Scientist: The target is 8-oxo-dGTP diphosphatase from Gammaproteobacteria: MRKHIEIAIGIIRSQDCKIFITQRGENSHLAGFWEFPGGKVEPNESVYDTLVRELAEEVDIHVHDGHFLKTVKHSYDDRDITIHAYLVEHWDGVPFAKEGQHSRWVELDDLNSDEFPDANRSLIEMLKNLDKKL

The starting minibinder is: SREALQKKLNALKLAKLVLLIVLENYDPDAPPGPDNGGKASKEEVEKAMRRFKRALAEAIEEAAQ

Structure prediction before any mutation:
């Protein structure tokens, strides 16, 4: 049976329409790629509770409200990954990468899918294409 | 101010994007709540619509100043 990894991520958006992203460290797989903050859903934890916990742990914010955007599924040879993406616009605190990674606030249109791991690329392209289509 | 109006327009653009994503994923059989496997319930549509209407009203108010 293939491994299945379930992940919650936060698309953290400021009032001036910028999105907070962090860069993976040099001692990890996919070093140098950018990502949305988030993490693995734990047993007996809801996806939304995962989102709230991971954003507190990784970027030091307390989420007040998150809007579900989309679930993206991505298959590798040895595993399946499911990503649940939430739009996060209301929180307490100031986002910063608590492990000292580089971080950026970027415009949605300036997100470059080539800078993100393959699993995130379809989410980014969908968001950019949906905005243009409409 | 110009900055204040731009902030309201940016919020409106995002509210529109969220509404359109929710409508594209709408499933009338989806139960309410955020743990719904990528489907949007009627409750999520209504919430996104209210947010869009609020953002629109605020942009109009700011533009009138």
């Amino acid at each position: 049976m293939r491994k299945h990894i379930e992940i919650a991520i936060g698309i953290i958006r400021s009032q001036d329409c910028k999105i907070f992203i962090t860069q993976r460290g040099e001692n990890s797989h996919l070093a140098g790629f950018w990502e949305f903050p988030g993490g693995k859903v734990e047993p007996n934890e809801s996806v939304y509770d995962t989102l709230v916990r991971e954003l507190a742990e990784e970027v030091d914010i307390h989420v007040h409200d998150g809007h579900f955007l989309k679930t993206v599924k991505h298959s590798y040879d040895d595993r399946d990954i499911t990503i649940h993406a939430y739009l996060v616009e209301h929180w307490d605190g100031v986002p910063f990468a608590k492990e000292g990674q580089h971080s950026r606030w970027v415009e949605l249109d300036d997100l470059n899918s080539d800078e993100f791991p393959d699993a995130n690329r379809s989410l980014i392209e969908m968001l950019k294409n949906l905005d243009k289509k409409l | 101010s110009r900055e204040a109006l731009q902030k309201k327009l940016n919020a409106l653009k995002l509210a529109k994007l969220v509404l359109l994503i929710v409508l594209e994923n709408y499933d009338p059989d989806a139960p309410p709540g955020p743990d719904n496997g990528g489907k949007a319930s009627k409750e999520e549509v209504e919430k996104a619509m209210r947010r869009f209407k609020r953002a629109l009203a605020e942009a109009i108010e700011e533009a009138a100043q």

What does the site look like?

Colleague: The target's strands offer hydrophobic F68, L69 and L87, along with R13, C17, H67 and E89. Helices contribute Y48, M126 and L130, and the chain ends in a tail from D131 to L134. All structures and outcomes here are computed predictions, with nothing measured in a lab.

Scientist: What happens with binder substitutions I to V at position 21, N to M at 25 and G to N at 38?

Colleague: That mutant ranks worse. Positions 21 and 25 lie in the first helix and 38 in the loop, but neither design is placed reliably, so contacts cannot explain the loss. The start remains the incumbent, our best so far.

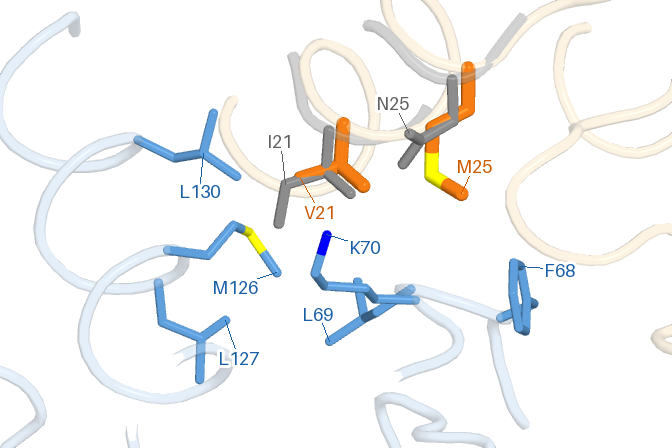
I to V at 21 and N to M at 25 near target F68, L69 and M126, with old side chains gray, new ones orange and target residues blue. Throughout, dashed lines are the polar contacts of just the one model drawn; some don't hold up in repeat predictions, and the text doesn't count them.

Scientist: And L to H at position 17, L to A at 20 and I to F at 21?

Colleague: The calculation disfavors these first-helix substitutions. The placement is still too uncertain to say why.

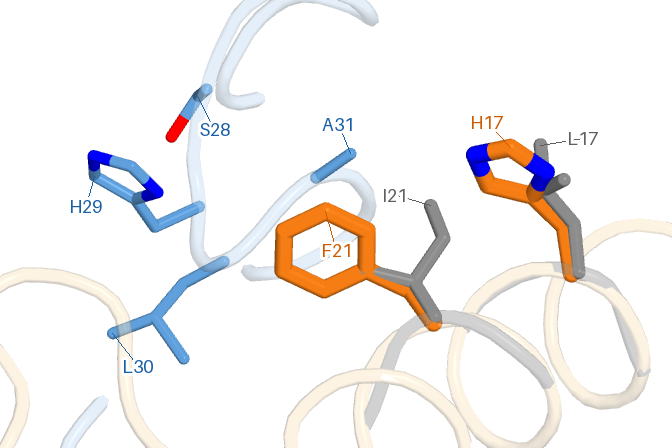
I to F at 21 and L to H at 17 near target H29 and L30, with the old binder overlaid on the new pose.

Scientist: What about K to R at position 13 alone?

Colleague: It ranks better and becomes the incumbent. The binder now has a credible pose, in which its first-helix R13 rests against target C17 and forms a salt bridge with target D131. Arginine's broad, flat charged group may bridge these better than lysine, despite the target's own R13 nearby.

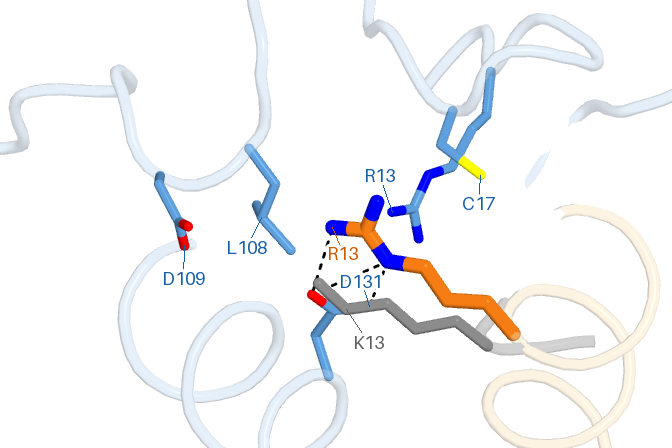
K to R at 13 among target R13, C17 and D131.

Scientist: Next, I to F at position 21, N to F at 25 and G to R at 38?

Colleague: A large predicted loss. Binder I21 lay against target L69 and L87, while N25 met target F68 and hydrogen-bonded to the L69 backbone. No dependable pose survives, perhaps because the bulkier side chains crowd this strand.

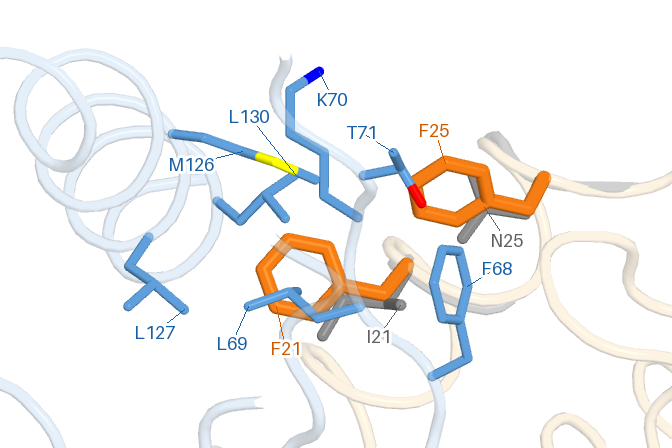
I to F at 21 and N to F at 25, overlaid on the earlier pose near target F68 and L69.

Scientist: How about E to R at position 24, G to A at 38 and R to E at 51?

Colleague: This mutant is superior by the score, and all three carry forward. Binder R24, in the first helix, settles against target M126, which E24 only grazed. Binder A38 sits more fully on target F68, and V18 gains contact with target E89. Yet position 51, in the second helix, trades a salt bridge with E89 for a like-charge pairing, so not every substitution need be helping.

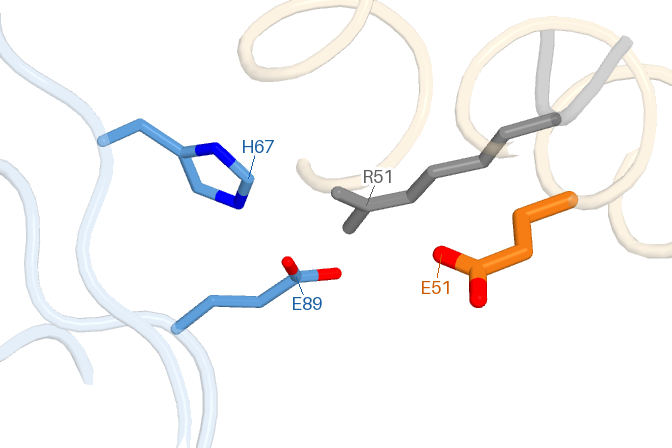
R to E at 51 beside target H67 and E89.

Scientist: Then N to D at position 10, R to L at 24 and E to R at 51?

Colleague: It ranks worse. Position 10 still touches target C17 and the salt bridge with target E89 returns, but position 24 moves from target M126 to L130. Binder K16 and V18 also lose their packing against target K133 and E89, respectively.

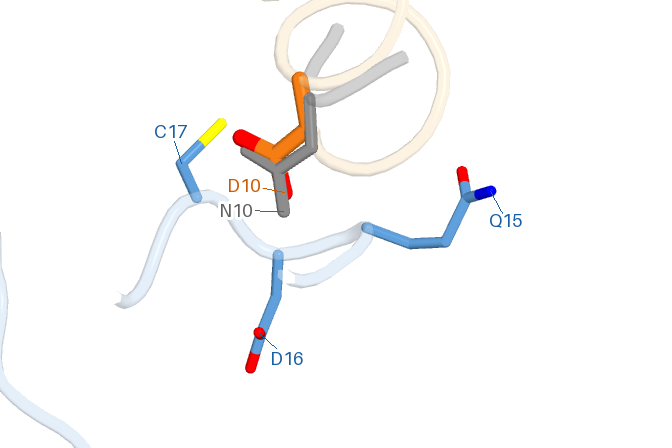
N to D at 10 near target Q15, D16 and C17.

Scientist: And R to L at position 24 by itself?

Colleague: Also a predicted loss. Leucine again contacts target L130 instead of M126, suggesting that arginine's reach or charge suits this spot better than a shorter hydrophobic group.

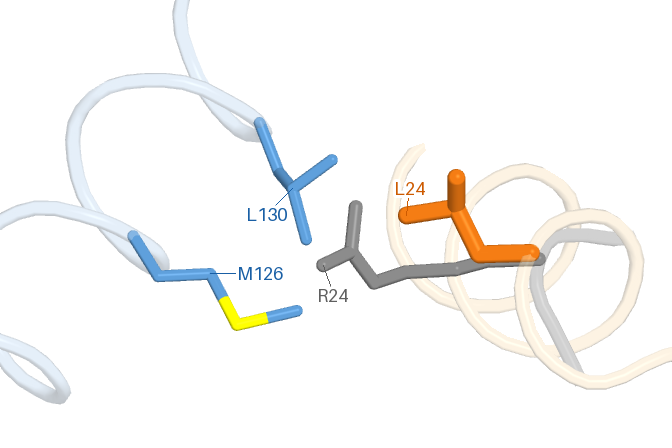
R to L at 24 with target M126 and L130.

Scientist: What of N to D at position 10, Y to F at 26 and A to G at 38?

Colleague: A large predicted gain, making this the incumbent. Binder D10 leaves target C17 and just brushes Q15 and D16. In the loop, G38 eases off target F68, and position 26 has no lasting contact either way. Along the target's tail, binder L9 and L12 now meet L134, and binder R13 hydrogen-bonds to the D131 backbone, while binder K16 releases D131 and K133. That rearrangement may explain the gain, but no single substitution can be credited.

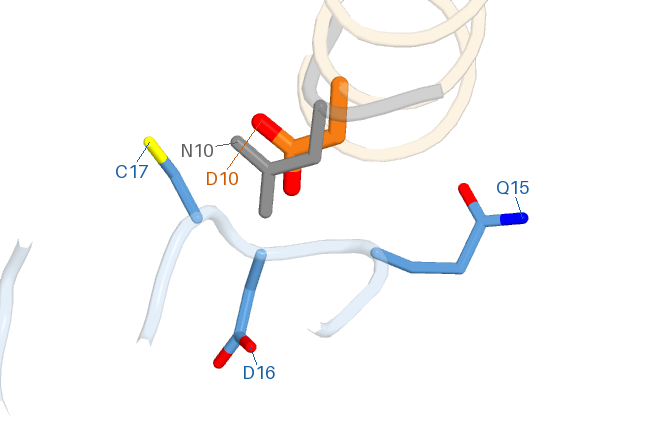
N to D at 10 beside target Q15, D16 and C17.

Scientist: What does L to E at position 17 do?

Colleague: It is predicted to destabilize the complex greatly. Binder L17 nestled against target L87, L130 and D131, and with glutamate the pose becomes uncertain. Burying a negative charge between leucines and beside an aspartate is probably costly.

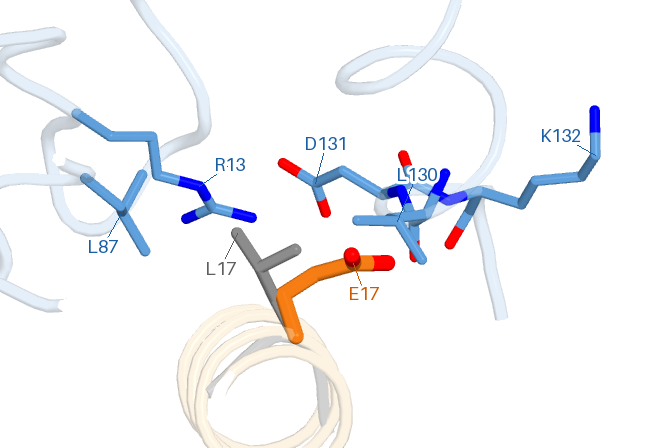
L to E at 17, overlaid on the earlier pose near target L87, L130 and D131.

Scientist: And D to T at position 10, L to F at 12 and G to Q at 38?

Colleague: Far inferior by the score. The binder adopts a different pose, with T10 on target C17, while positions 12 and 38 lose target L134 and F68. The larger ring may fit the tail poorly, though its effect is not isolated.

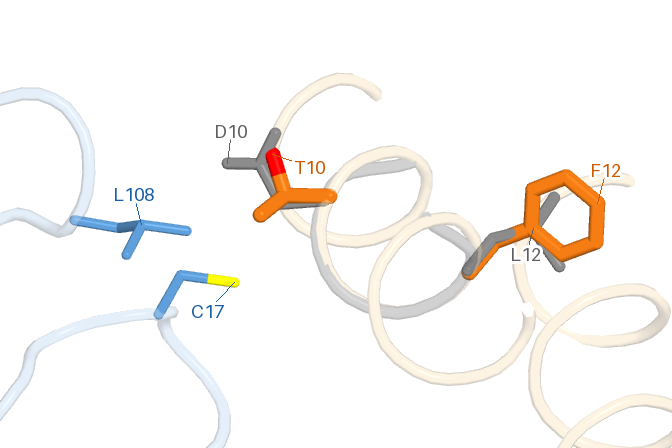
D to T at 10 and L to F at 12 near target C17 and L108, with the old binder overlaid on the new pose.

Scientist: How about L to I at position 9, A to H at 11 and L to K at 17?

Colleague: Strongly disfavored by the calculation. Binder L9 rested on target L134 and A11 skimmed Q15, but the mutant cannot be placed reliably. A charge in L17's hydrophobic niche is again a plausible cause.

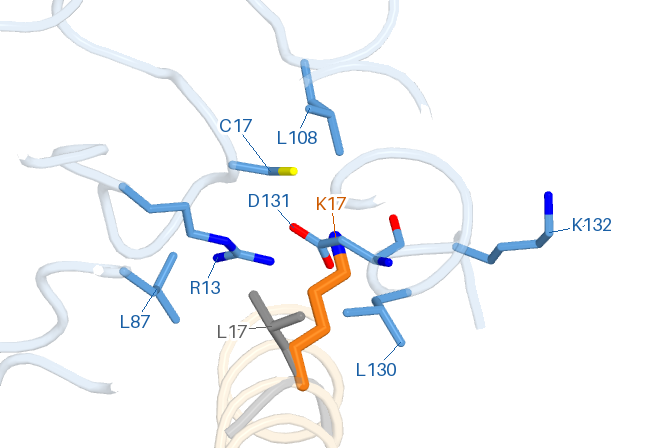
L to K at 17, overlaid on the earlier pose near target L87 and L130.

Scientist: And L to Q at position 14?

Colleague: It ranks far worse. Binder L14 lay against target R13 and E89. Glutamine hydrogen-bonds to that arginine and touches target C17, and binder K16 regains backbone bonds to the tail, but binder L9 and L12 both lose target L134. The added hydrogen bonds apparently cannot replace the lost packing.

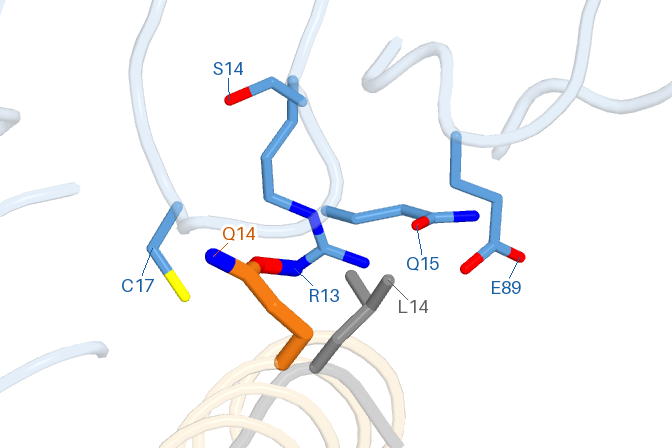
L to Q at 14 among target R13, C17 and E89.

Scientist: What about D to N at position 10, P to Y at 34 and D to Y at 35?

Colleague: A large predicted loss, leaving no trustworthy pose. In the binder's loop, P34 sat against target Y48, and D35 hydrogen-bonded to target S46 despite nearby D49. Two tyrosines may be too bulky there, or losing proline may loosen the loop.

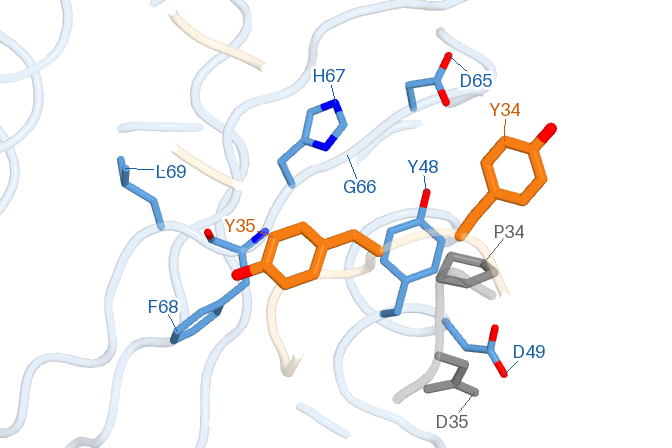
D to Y at 35 and P to Y at 34, overlaid on the earlier pose near target Y48 and D49.

Scientist: Then R to M at position 13, K to R at 16 and K to M at 47?

Colleague: The calculation strongly disfavors it, and the placement is unresolved. Binder K16 held target L134 and the K132 backbone, whereas K47 hardly reached target D65. Methionine cannot keep position 13's salt bridge with target D131, which may contribute.

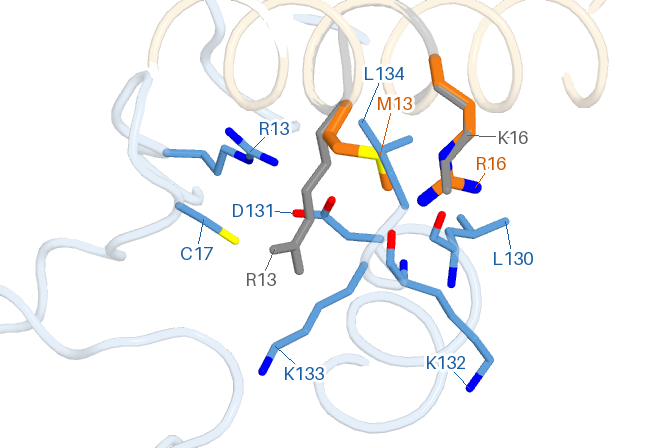
R to M at 13 and K to R at 16, overlaid on the earlier pose near target D131 through L134.

Scientist: And L to F at position 9, V to M at 18 and P to V at 34?

Colleague: This mutant ranks far worse. Binder M18 adds target L87 to its H67 and E89 contacts, and V34 keeps target Y48. However, positions 9 and 12 lose target L134, and binder R13 loses target K133 and its backbone bond to D131. Losing contact with the tail seems the likelier problem.

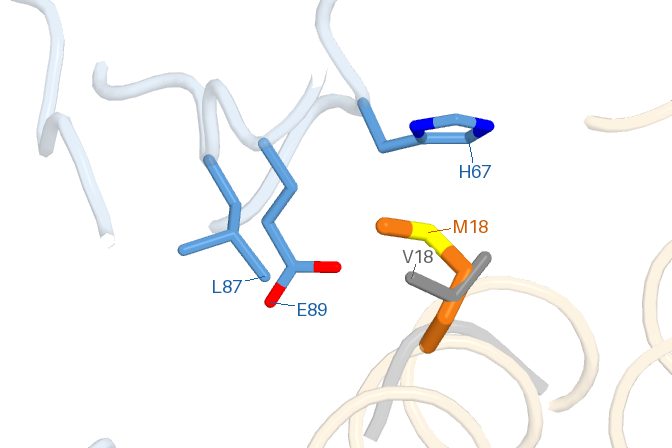
V to M at 18 beside target H67, L87 and E89.

Scientist: What follows from L to E at position 12, R to E at 13 and L to I at 17?

Colleague: They are predicted to destabilize the complex sharply, and no clear pose emerges. Glutamates replace a hydrophobic partner of target L134 and a positive partner of target D131, plausibly spoiling both interactions.

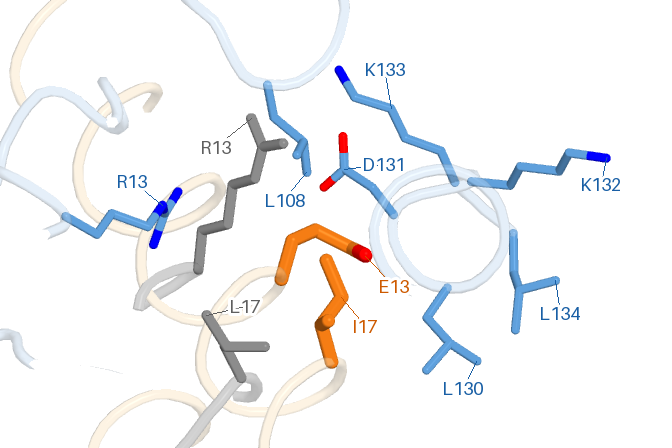
R to E at 13 and L to I at 17 near target L130, D131 and L134.

Scientist: How about D to Q at position 10, R to K at 24 and K to L at 47?

Colleague: By the score, far inferior. The pose shifts, with binder Q10 reaching target L108 and L47 meeting H67, while K24 loses target M126 and binder L9 and L12 leave L134. The new contacts seem a poor trade.

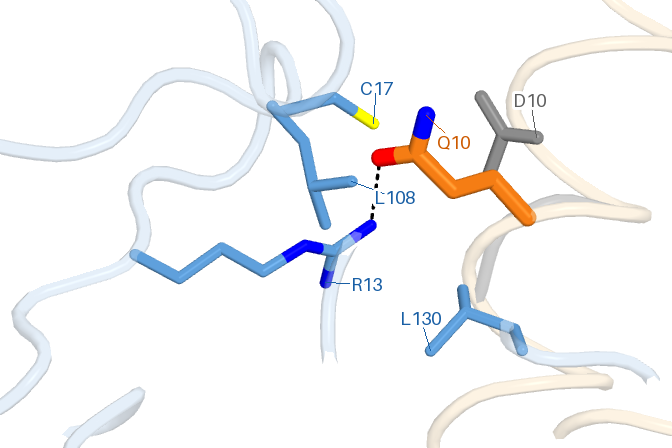
D to Q at 10 near target C17 and L108, with the old binder overlaid on the new pose.

Scientist: And A to L at position 11, K to T at 16 and N to R at 25?

Colleague: A large predicted loss. In a different pose, binder L11 lies against target R13 and C17, T16 loses the tail, and R25 leans on target F68 without N25's hydrogen bond to its backbone. Their individual effects cannot be separated.

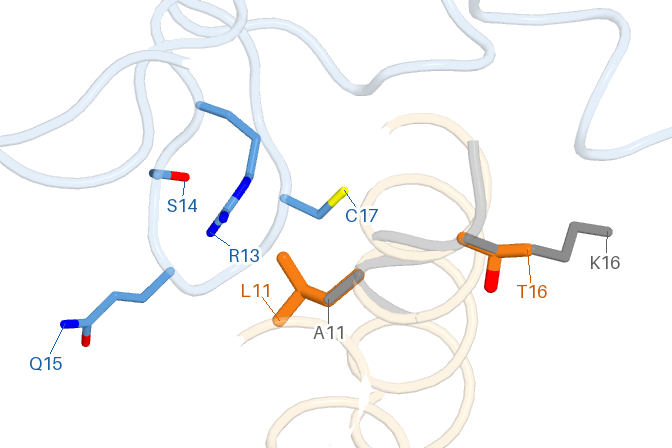
A to L at 11 and K to T at 16 near target R13 and C17, with the old binder overlaid on the new pose.

Scientist: Which design is best overall?

Colleague: The incumbent with N to D at position 10, K to R at 13, E to R at 24, Y to F at 26 and R to E at 51. It ranks far better than the start and has a confidently predicted interface: SREALQKKLDALRLAKLVLLIVLRNFDPDAPPGPDNGGKASKEEVEKAMREFKRALAEAIEEAAQ

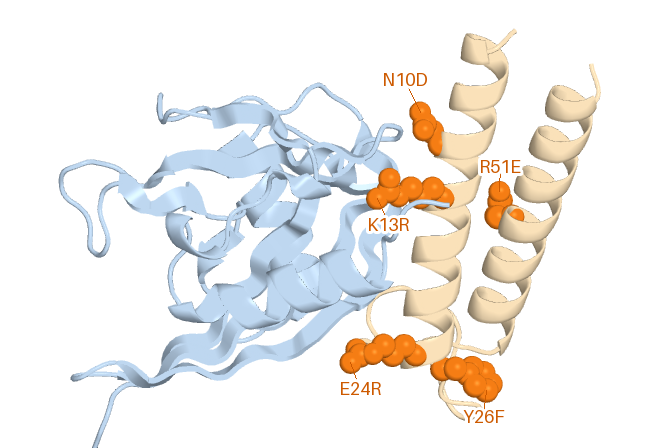
The whole final complex, with the target pale blue, the binder pale orange and side chains differing from the start as orange spheres.

Scientist: So what does this target want from a binder?

Colleague: The predictions favor a hydrophobic helix face flanked by long positive side chains. Single substitutions support arginine at 13 for target D131, leucine at 14 against target R13 and E89, leucine at 17 against target L87 and L130, and arginine at 24 for target M126.

With less direct evidence, they favor binder L9, L12 and K16 holding the target's tail, V18 and I21 covering its strands, N25 bonding to the backbone of target F68, and P34 and D35 meeting target Y48 and S46. They disfavor charge at 17, glutamine at 14, leucine at 24, and combinations that gain contacts elsewhere while giving up target L134.